# ComFB and a nanobody: reading the interface one mutation at a time

Target, competence protein ComFB from Paenibacillus ferrarius: MVELLENLEEVLIGDEGVLISLRMGDGLNKGKVEEACTILDKLAIMWSETDSIPKKAVDLFINIYPVLMTSQEHYSEHEAREIMDAADQLMIKVINCVNP

Starting nanobody, residues numbered straight along the chain: QVQLQESGGGLVQAGGSLRLSCAASGRIDSKFVFAWFRQTPGKEREFVAAISLGRGKTLYADSVKGRLTISRGNAKNTVSLQMNVLKPDDTAVYYCAAVHVEEDDDYAYWGQGTQVTVSS

Structure prediction before any mutation:
Amino acid sequence: MVELLENLEEVLIGDEGVLISLRMGDGLNKGKVEEACTILDKLAIMWSETDSIPKKAVDLFINIYPVLMTSQEHYSEHEAREIMDAADQLMIKVINCVNP
Amino acid sequence: QVQLQESGGGLVQAGGSLRLSCAASGRIDSKFVFAWFRQTPGKEREFVAAISLGRGKTLYADSVKGRLTISRGNAKNTVSLQMNVLKPDDTAVYYCAAVHVEEDDDYAYWGQGTQVTVSS
């Protein structure tokens, strides 16, 4: 059982999760972005010596960037910039989870 | 099946340095992650740093970034924690921990701990 991965799911698509808040028009939840980055760092070290990751992780990962990219179009120029900065930050962390 | 032995603890003045070492014995391969944790009386164990044995990827707690460095040691199956610019708040028992990432989801092997005391 991967408790970290369940926590990541909650932070991204759970109540007030990063992706949910953006979709509902509630803006970027910066606190949950920080939590997601922390969880991703932990997952990257735990998966550093494996050749595979769970399908649930892949499902979460492939939705992060598209959701942020489409959502930023519905926000002010300032908020859109913050959303894209978060997308870049999260993508760096995701890459560290899947790189050999 | 895996045993961990810490060494290098002791008394040091604030601003000083210490180098902790963790030696692992038993069946060790490149699928292991090693970590340091610390604990003060009355508090839960706190994560300090981790390193993957094969690729050498590292993770640090925010509270120790820039001051503490985890590395693979010169001897086989050893891990070191270089501790610089030590503060009284760094006083704790430091534990080495290990996990085989294909067998467990959390650290399964623990050392006995080594005391680090930082005086002002």
């Amino acid at each position: 059982m991967v408790e970290l991965l369940e926590n990541l799911e909650e932070v991204l698509i759970g109540d007030e999760g990063v992706l949910i808040s953006l979709r509902m028009g509630d803006g970027l939840n910066k606190g949950k972005v920080e939590e997601a980055c922390t969880i991703l760092d932990k997952l990257a070290i735990m998966w550093s010596e494996t050749d595979s990751i769970p399908k649930k992780a892949v499902d979460l990962f492939i939705n992060i960037y598209p959701v942020l990219m489409t959502s930023q179009e519905h926000y002010s120029e300032h908020e859109a910039r913050e959303i894209m900065d978060a997308a870049d930050q999260l993508m760096i962390k995701v890459i560290n989870c899947v790189n050999p | 099946q895996v045993q961990l032995q810490e060494s290098g603890g002791g008394l040091v003045q604030a601003g000083g340095s210490l180098r902790l070492s963790c030696a692992a014995s038993g069946r060790i391969d490149s699928k292991f992650v090693f970590a340091w944790f610390r604990q003060t009386p009355g508090k839960e164990r706190e994560f300090v740093a981790a390193i993957s044995l094969g690729r050498g990827k590292t993770l640090y707690a925010d509270s120790v970034k820039g001051r503490l460095t985890i590395s693979r040691g010169n001897a086989k199956n050893t891990v070191s924690l270089q501790m610089n610019v030590l503060k009284p708040d760094d006083t704790a028992v430091y534990y080495c921990a290990a996990v085989h990432v294909e067998e467990d989801d959390d650290y399964a092997y623990w050392g006995q701990g080594t005391q680090v005391t930082v005086s002002s």

Every structure and every verdict on binding here is a prediction, computed from modelled interfaces and not measured.

## Where CDR3 meets M1, and CDR1 and CDR2 meet E49

In the starting nanobody, the parent sequence for now, D105 sits in CDR3. Its side chain hydrogen-bonds to the backbone of the target's M1 and rests against that residue. In which direction does D105F push binding?

Result: Downward, in the prediction, so D105 stays. The model gives no reliable placement for F105, and its contacts can't be read. A likely reason is that phenylalanine lacks the charged, hydrogen-bonding group that aspartate offers M1.

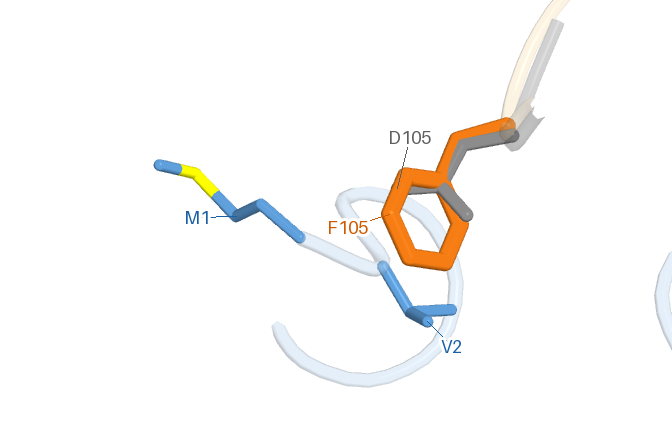
Close-up of D105F laid onto the earlier design's pose, with the old side chain gray, the new one orange and the target's M1 and V2 blue. Each close-up shows one of several predicted models, with close polar atoms joined by dashes; the text goes by what most predictions agree on, which may be fewer bonds.

Two binder residues lie near the target's E49. K31 in CDR1 hydrogen-bonds through its side chain to E49's backbone, while R55 in CDR2 uses its own backbone to bond with E49; both also pack against it. Tag the K31Y + R55N variant with one of: better, worse, tie.

Result: Worse, and by a wide predicted margin. The parent sequence is unchanged. Neither new residue has a trustworthy position. Both mutations remove a positive charge near acidic E49, which may be the cost, though the pair can't be split.

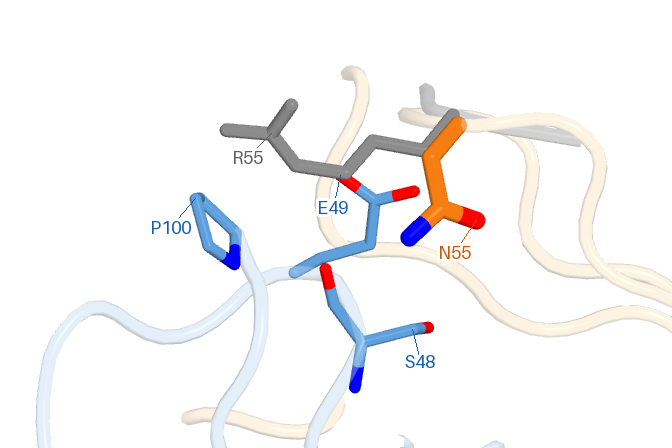
Close-up of R55N laid onto the earlier design's pose, with the target's S48, E49 and P100.

Back at D105, with its bond to M1's backbone, tyrosine brings an aromatic ring like phenylalanine's, but adds a hydroxyl that can hydrogen-bond. How's binding affected by D105Y?

Result: Negatively, the model predicts, and D105 is kept. Y105 can't be placed with confidence. The hydroxyl evidently doesn't make up for aspartate, perhaps because it carries no negative charge.

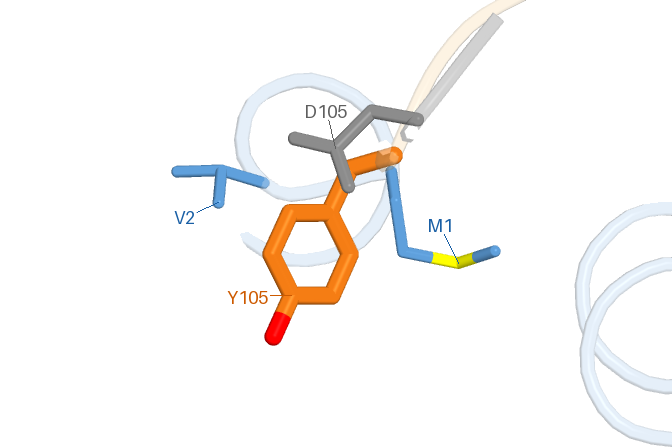
Close-up of D105Y, with the target's M1 and V2.

Valine is a smaller test of the same spot: no ring, no charge, and no polar group to replace aspartate's bond to M1. In which direction does D105V push binding?

Result: Downward again, by prediction; the parent sequence stands. V105 has no dependable pose either. Since a small residue also falls short, bulk alone is an unlikely explanation, and the missing acidic group remains the simpler inference.

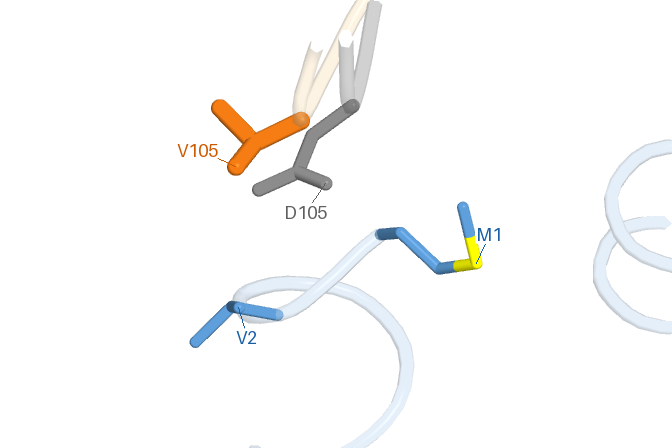
Close-up of D105V, with the target's M1 and V2.

CDR2 offers another pair. L53 makes only marginal contact with the target's E49, whereas R55 packs on E49 and bonds to it through its backbone. Tag the L53I + R55G variant with one of: better, worse, tie.

Result: Worse, with a large predicted drop, and neither mutation is carried forward. The new contacts are too uncertain to interpret. Glycine removes R55's whole positively charged side chain beside E49, a plausible loss, but L53I changes at the same time.

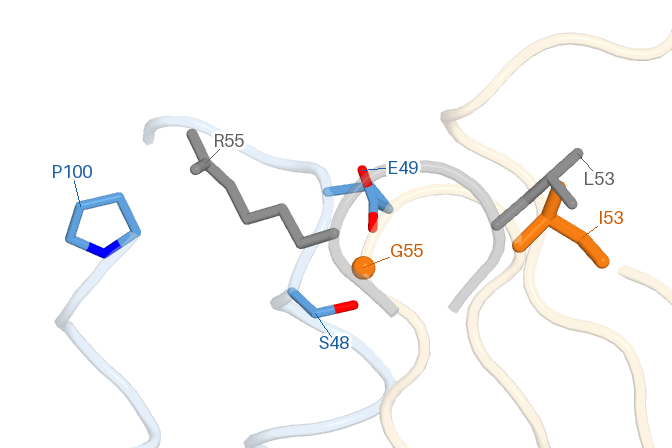
Close-up of R55G and L53I, with the target's S48, E49 and P100.

## CDR2 between E49 and I45

G54 bonds to the target's E49 through its backbone, and L59 packs on D41, K42 and I45. One mutation adds a long, positively charged side chain; the other trims a nonpolar one. How's binding affected by G54R + L59V?

Result: Positively, and the predicted gain is large. Both mutations enter the parent sequence. R54 keeps the backbone bond and adds a salt bridge to E49, and R55 forms one too. V59 still packs on D41 and I45, F47 now reaches I45, and R55 bonds to T50's backbone. S52's bond to S48 and Y107's packing on M46 disappear. Opposite charges meeting at E49 may help, but L59V could equally be responsible.

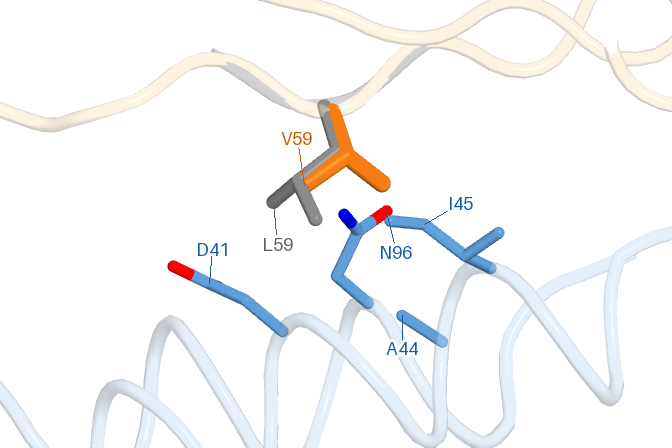
Close-up of L59V, the old binder laid onto the new pose, with the target's D41, A44, I45 and N96.

In this new parent sequence, T58 only grazes the target's N96, and D105 now has just slight contact with M1 and M46. In which direction does T58S + D105R push binding?

Result: Downward, steeply, according to the prediction; both original residues remain. No reliable contacts emerge for S58 or R105. Arginine reverses the charge at 105, which may suit this site poorly, while T58S is a mild change that keeps a hydroxyl. The variant doesn't separate them.

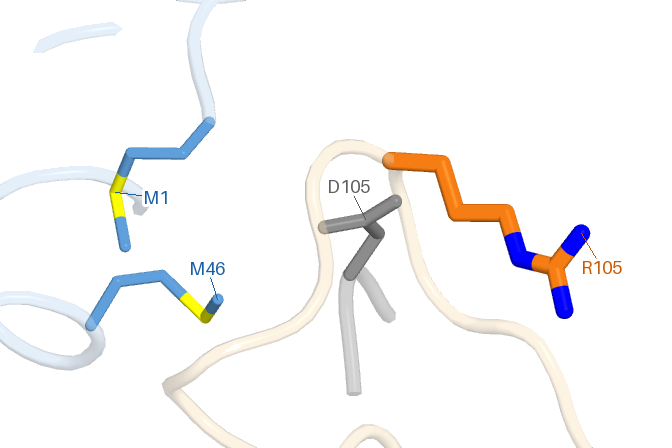
Close-up of D105R, with the target's M1 and M46.

K31 still hydrogen-bonds to the backbone of the target's E49, and A50 in CDR2 packs on I45. Tag the K31H + A50M variant with one of: better, worse, tie.

Result: Worse, and far worse by prediction, so the parent sequence holds. The model can't settle either new side chain. Methionine is much bulkier than alanine and may crowd the surface at I45, although K31H could also contribute.

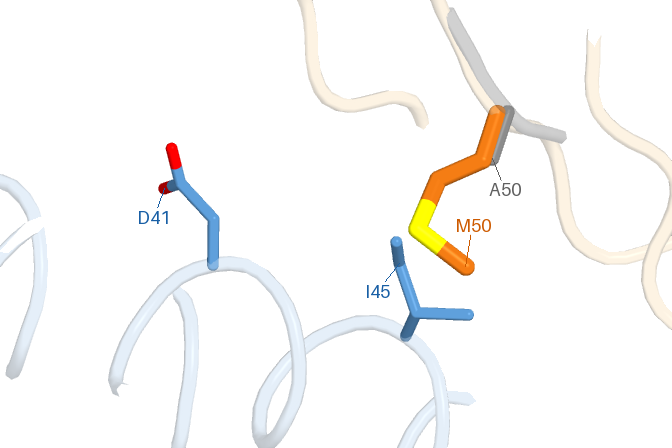
Close-up of A50M laid onto the earlier design's pose, with the target's D41 and I45.

The next variant removes side chains instead. A50 packs on the target's I45, and R54 holds E49 through a salt bridge and a backbone bond. How's binding affected by A50G + R54G?

Result: Positively, a clear predicted gain, and both mutations are carried forward. G50 now just brushes I45, while G54 keeps the backbone bond to E49. R55 gives up its salt bridge to E49 and its bond to T50, but bonds to S48's backbone; F47 also packs on K42, and K57 bonds to N96. Less bulk may let neighbouring residues settle better. R54's salt bridge, at least, isn't essential in this pairing.

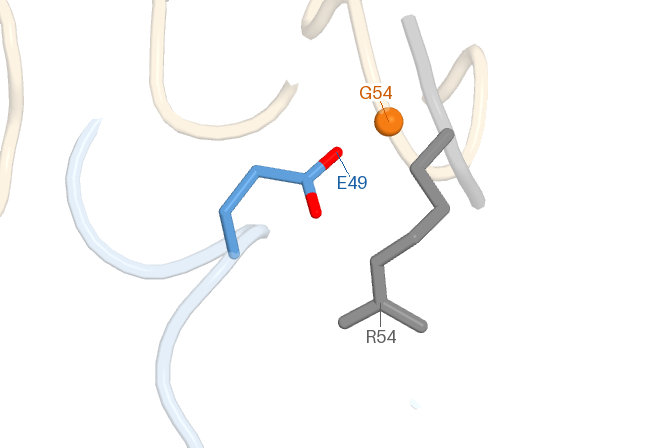
Close-up of R54G, with the target's E49.

## CDR3 and CDR1 around M46 and E49

V99 in CDR3 packs on the target's M46, one nonpolar side chain against another. Threonine is similar in size but carries a hydroxyl. In which direction does V99T push binding?

Result: Downward, the prediction says, and V99 stays. T99 still packs on M46, so the contact itself survives. The likely penalty is placing a polar group against a nonpolar methionine.

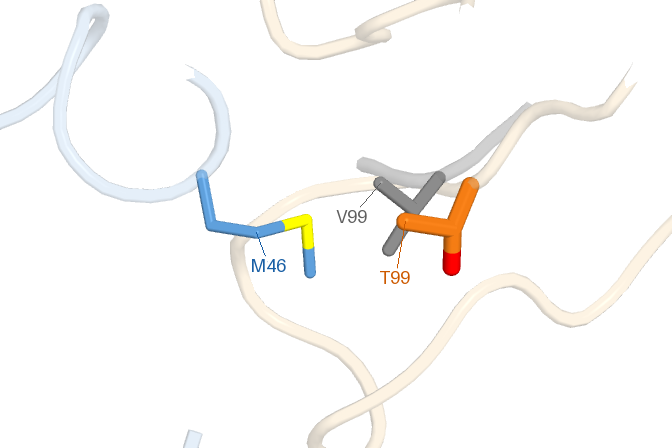
Close-up of V99T, with the target's M46.

S30 in CDR1 lies at the edge of the target's E49, with little contact, and G54 bonds to E49 through its backbone. Tag the S30D + G54S variant with one of: better, worse, tie.

Result: Worse, in the model's estimate; neither mutation is kept. D30 still makes only light contact with E49, and S54 hydrogen-bonds to it by side chain instead of backbone. F37 gains packing on K42, but R55 loses its backbone bond to E49 and K57 its bond to N96. A negative charge at 30 facing acidic E49 is one plausible cost.

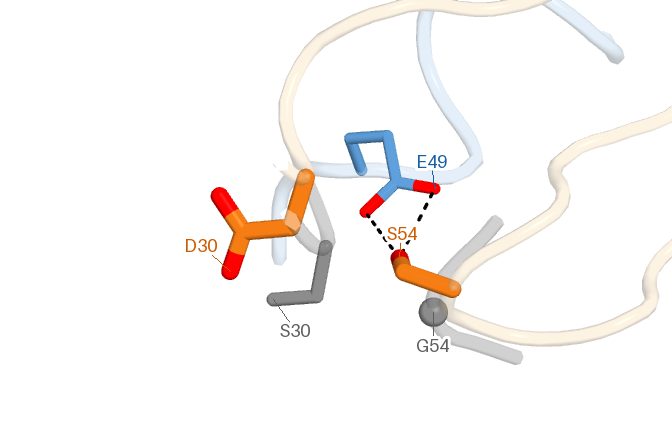
Close-up of G54S and S30D, with the target's E49.

S30 can also be tested alone, swapping its small polar side chain at the rim of E49 for a larger, nonpolar one. How's binding affected by S30L?

Result: Negatively, with a large predicted loss, and S30 remains. L30 touches E49 as lightly as serine does, and the only listed change elsewhere is the loss of K57's bond to N96. A nonpolar side chain near a charged residue may be unfavorable, but these contacts don't fully explain so big a fall.

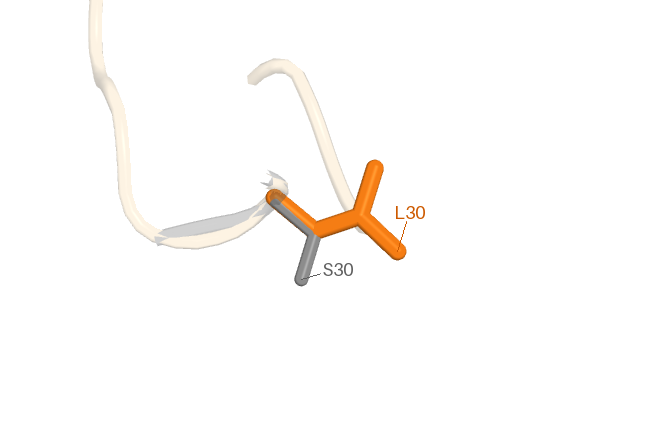
Close-up of S30L, where no target residue is close enough to be drawn.

V33 in CDR1 packs on the target's I45, and Y107 in CDR3 packs on M46. Both mutations bring larger side chains to this nonpolar patch. In which direction does V33L + Y107W push binding?

Result: Downward, and far, in the prediction; the parent sequence is retained. L33 shifts to M46, and W107 covers both I45 and M46. R55 bonds to T50's backbone, and D104 pairs with M1, backbone to backbone. Against that, K31 loses E49, F47 loses I45, and K57 loses N96. The added bulk may displace these neighbours, though which mutation does so is unresolved.

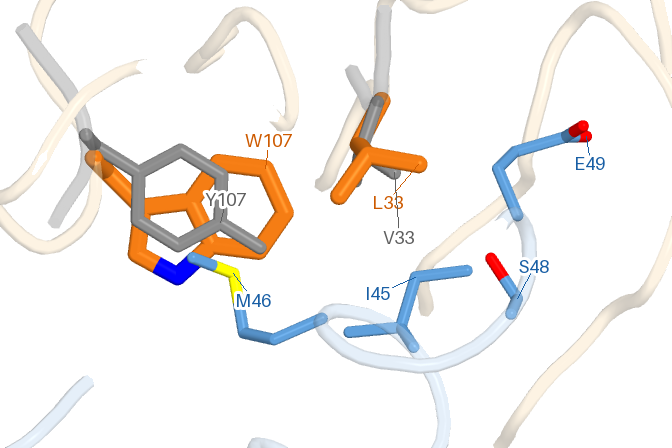
Close-up of V33L and Y107W, with the target's I45, M46, S48 and E49.

## CDR2 from I45 to N96, and CDR3 at M1

Two CDR2 glycines now receive large side chains. G50 lightly touches the target's I45, and G54 bonds to E49 through its backbone. Tag the G50L + G54L variant with one of: better, worse, tie.

Result: Worse, by a large predicted margin, and both glycines stay. The pose is too uncertain to show what either leucine touches. Bulk where there was almost none is a reasonable suspect, but the blame can't be divided.

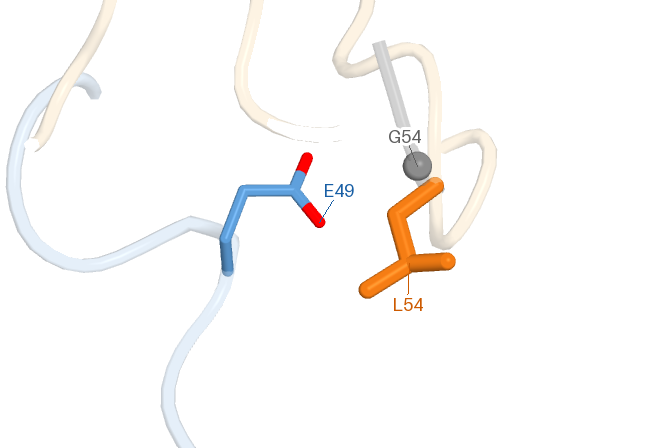
Close-up of G54L, with the target's E49.

K57 packs on the target's S48 and hydrogen-bonds to N96, through both its backbone and its side chain, and to the side chain of N99. How's binding affected by K57F?

Result: Negatively, and strongly so by prediction, which leaves K57 in place. F57 packs on A44, S48 and N96, and D105 gains packing on M1, while V59 loses A44. More packing doesn't rescue the variant, probably because phenylalanine's side chain can't hydrogen-bond to the two asparagines.

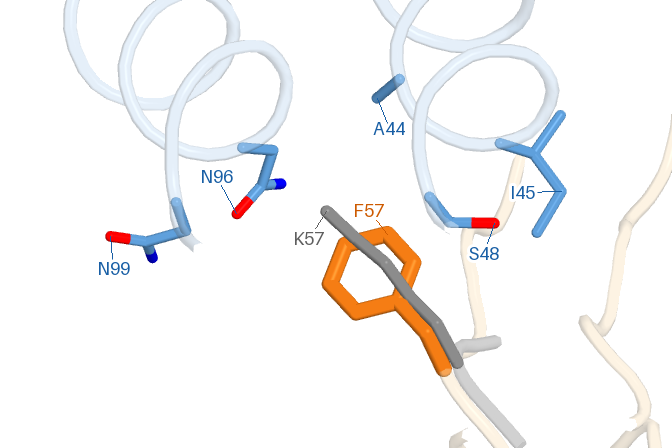
Close-up of K57F, with the target's A44, I45, S48, N96 and N99.

L53 has only slight contact with the target's E49. Valine keeps the nonpolar character in a smaller side chain. In which direction does L53V push binding?

Result: Upward, a clear gain in the prediction, and V53 joins the parent sequence. V53 touches E49 no more than leucine did. Elsewhere, D105 packs on M1 again and its side chain bonds to the backbones of M1 and V2, while Y107 loses M46. The recovered polar contacts may account for the gain, but nothing at position 53 shows how the mutation brings them about.

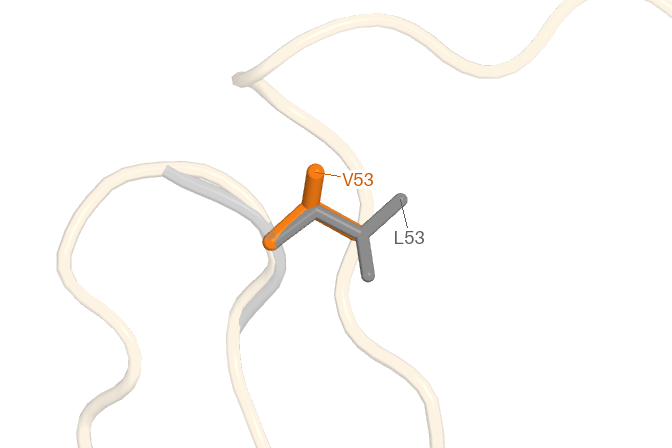
Close-up of L53V, where no target residue is close enough to be drawn.

G50 brushes the target's I45. D105 now packs on M1, pairs with it backbone to backbone, and bonds through its side chain to the backbones of M1 and V2. Glutamate would keep the charge on a longer side chain. Tag the G50L + D105E variant with one of: better, worse, tie.

Result: Worse, with a large predicted loss, so the parent sequence stands. Neither L50 nor E105 has a reliable pose. Extra size at either position may disrupt the fit, and the variant can't say which matters more.

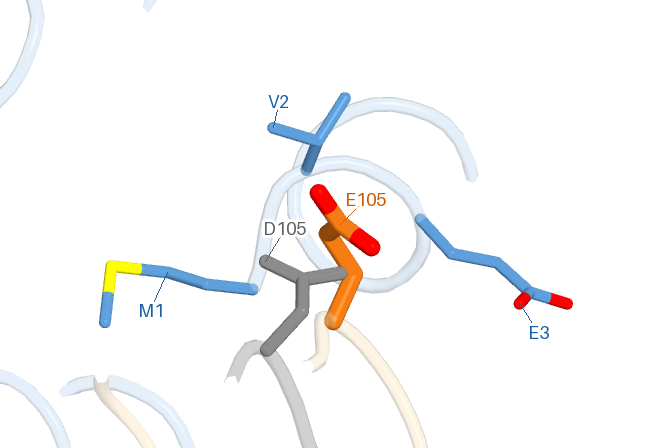
Close-up of D105E, with the target's M1, V2 and E3.

## The final design and what this target wants

The best design overall differs from the starting nanobody by A50G, L53V and L59V, and is predicted to bind far better: QVQLQESGGGLVQAGGSLRLSCAASGRIDSKFVFAWFRQTPGKEREFVAGISVGRGKTVYADSVKGRLTISRGNAKNTVSLQMNVLKPDDTAVYYCAAVHVEEDDDYAYWGQGTQVTVSS

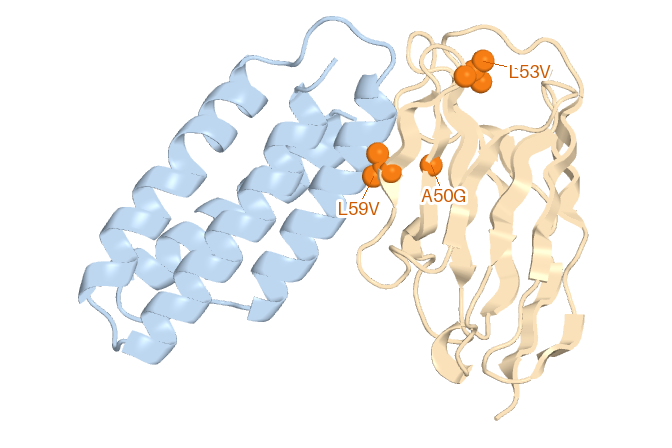
The whole final complex, target pale blue and binder pale orange, with the side chains that differ from the start as orange spheres.

For this target, the predictions favor an aspartate at binder position 105, where it can meet the backbones of M1 and V2. Phenylalanine, tyrosine and valine each do worse there alone; arginine and glutamate do worse only in company, so their verdicts are less certain.

Around the acidic E49, they favor keeping K31 and R55, though every replacement tried there came with a partner. S30 is best left small and uncharged: leucine alone is costly, and aspartate falls short alongside G54S. K57 should keep its hydrogen-bonding side chain for N96, since packing alone doesn't compensate.

Against I45 and M46, the surface calls for modest nonpolar side chains, such as V33, V99 and V59. V99T argues against adding polarity; V33L + Y107W warns against bulk, without isolating it. At position 50, glycine appears in an improved variant, while methionine and leucine appear only in poor ones, always in pairs. Glycine at 54 also serves well, holding E49 through its backbone. Small trims are worth trying even at the rim, as L53V shows.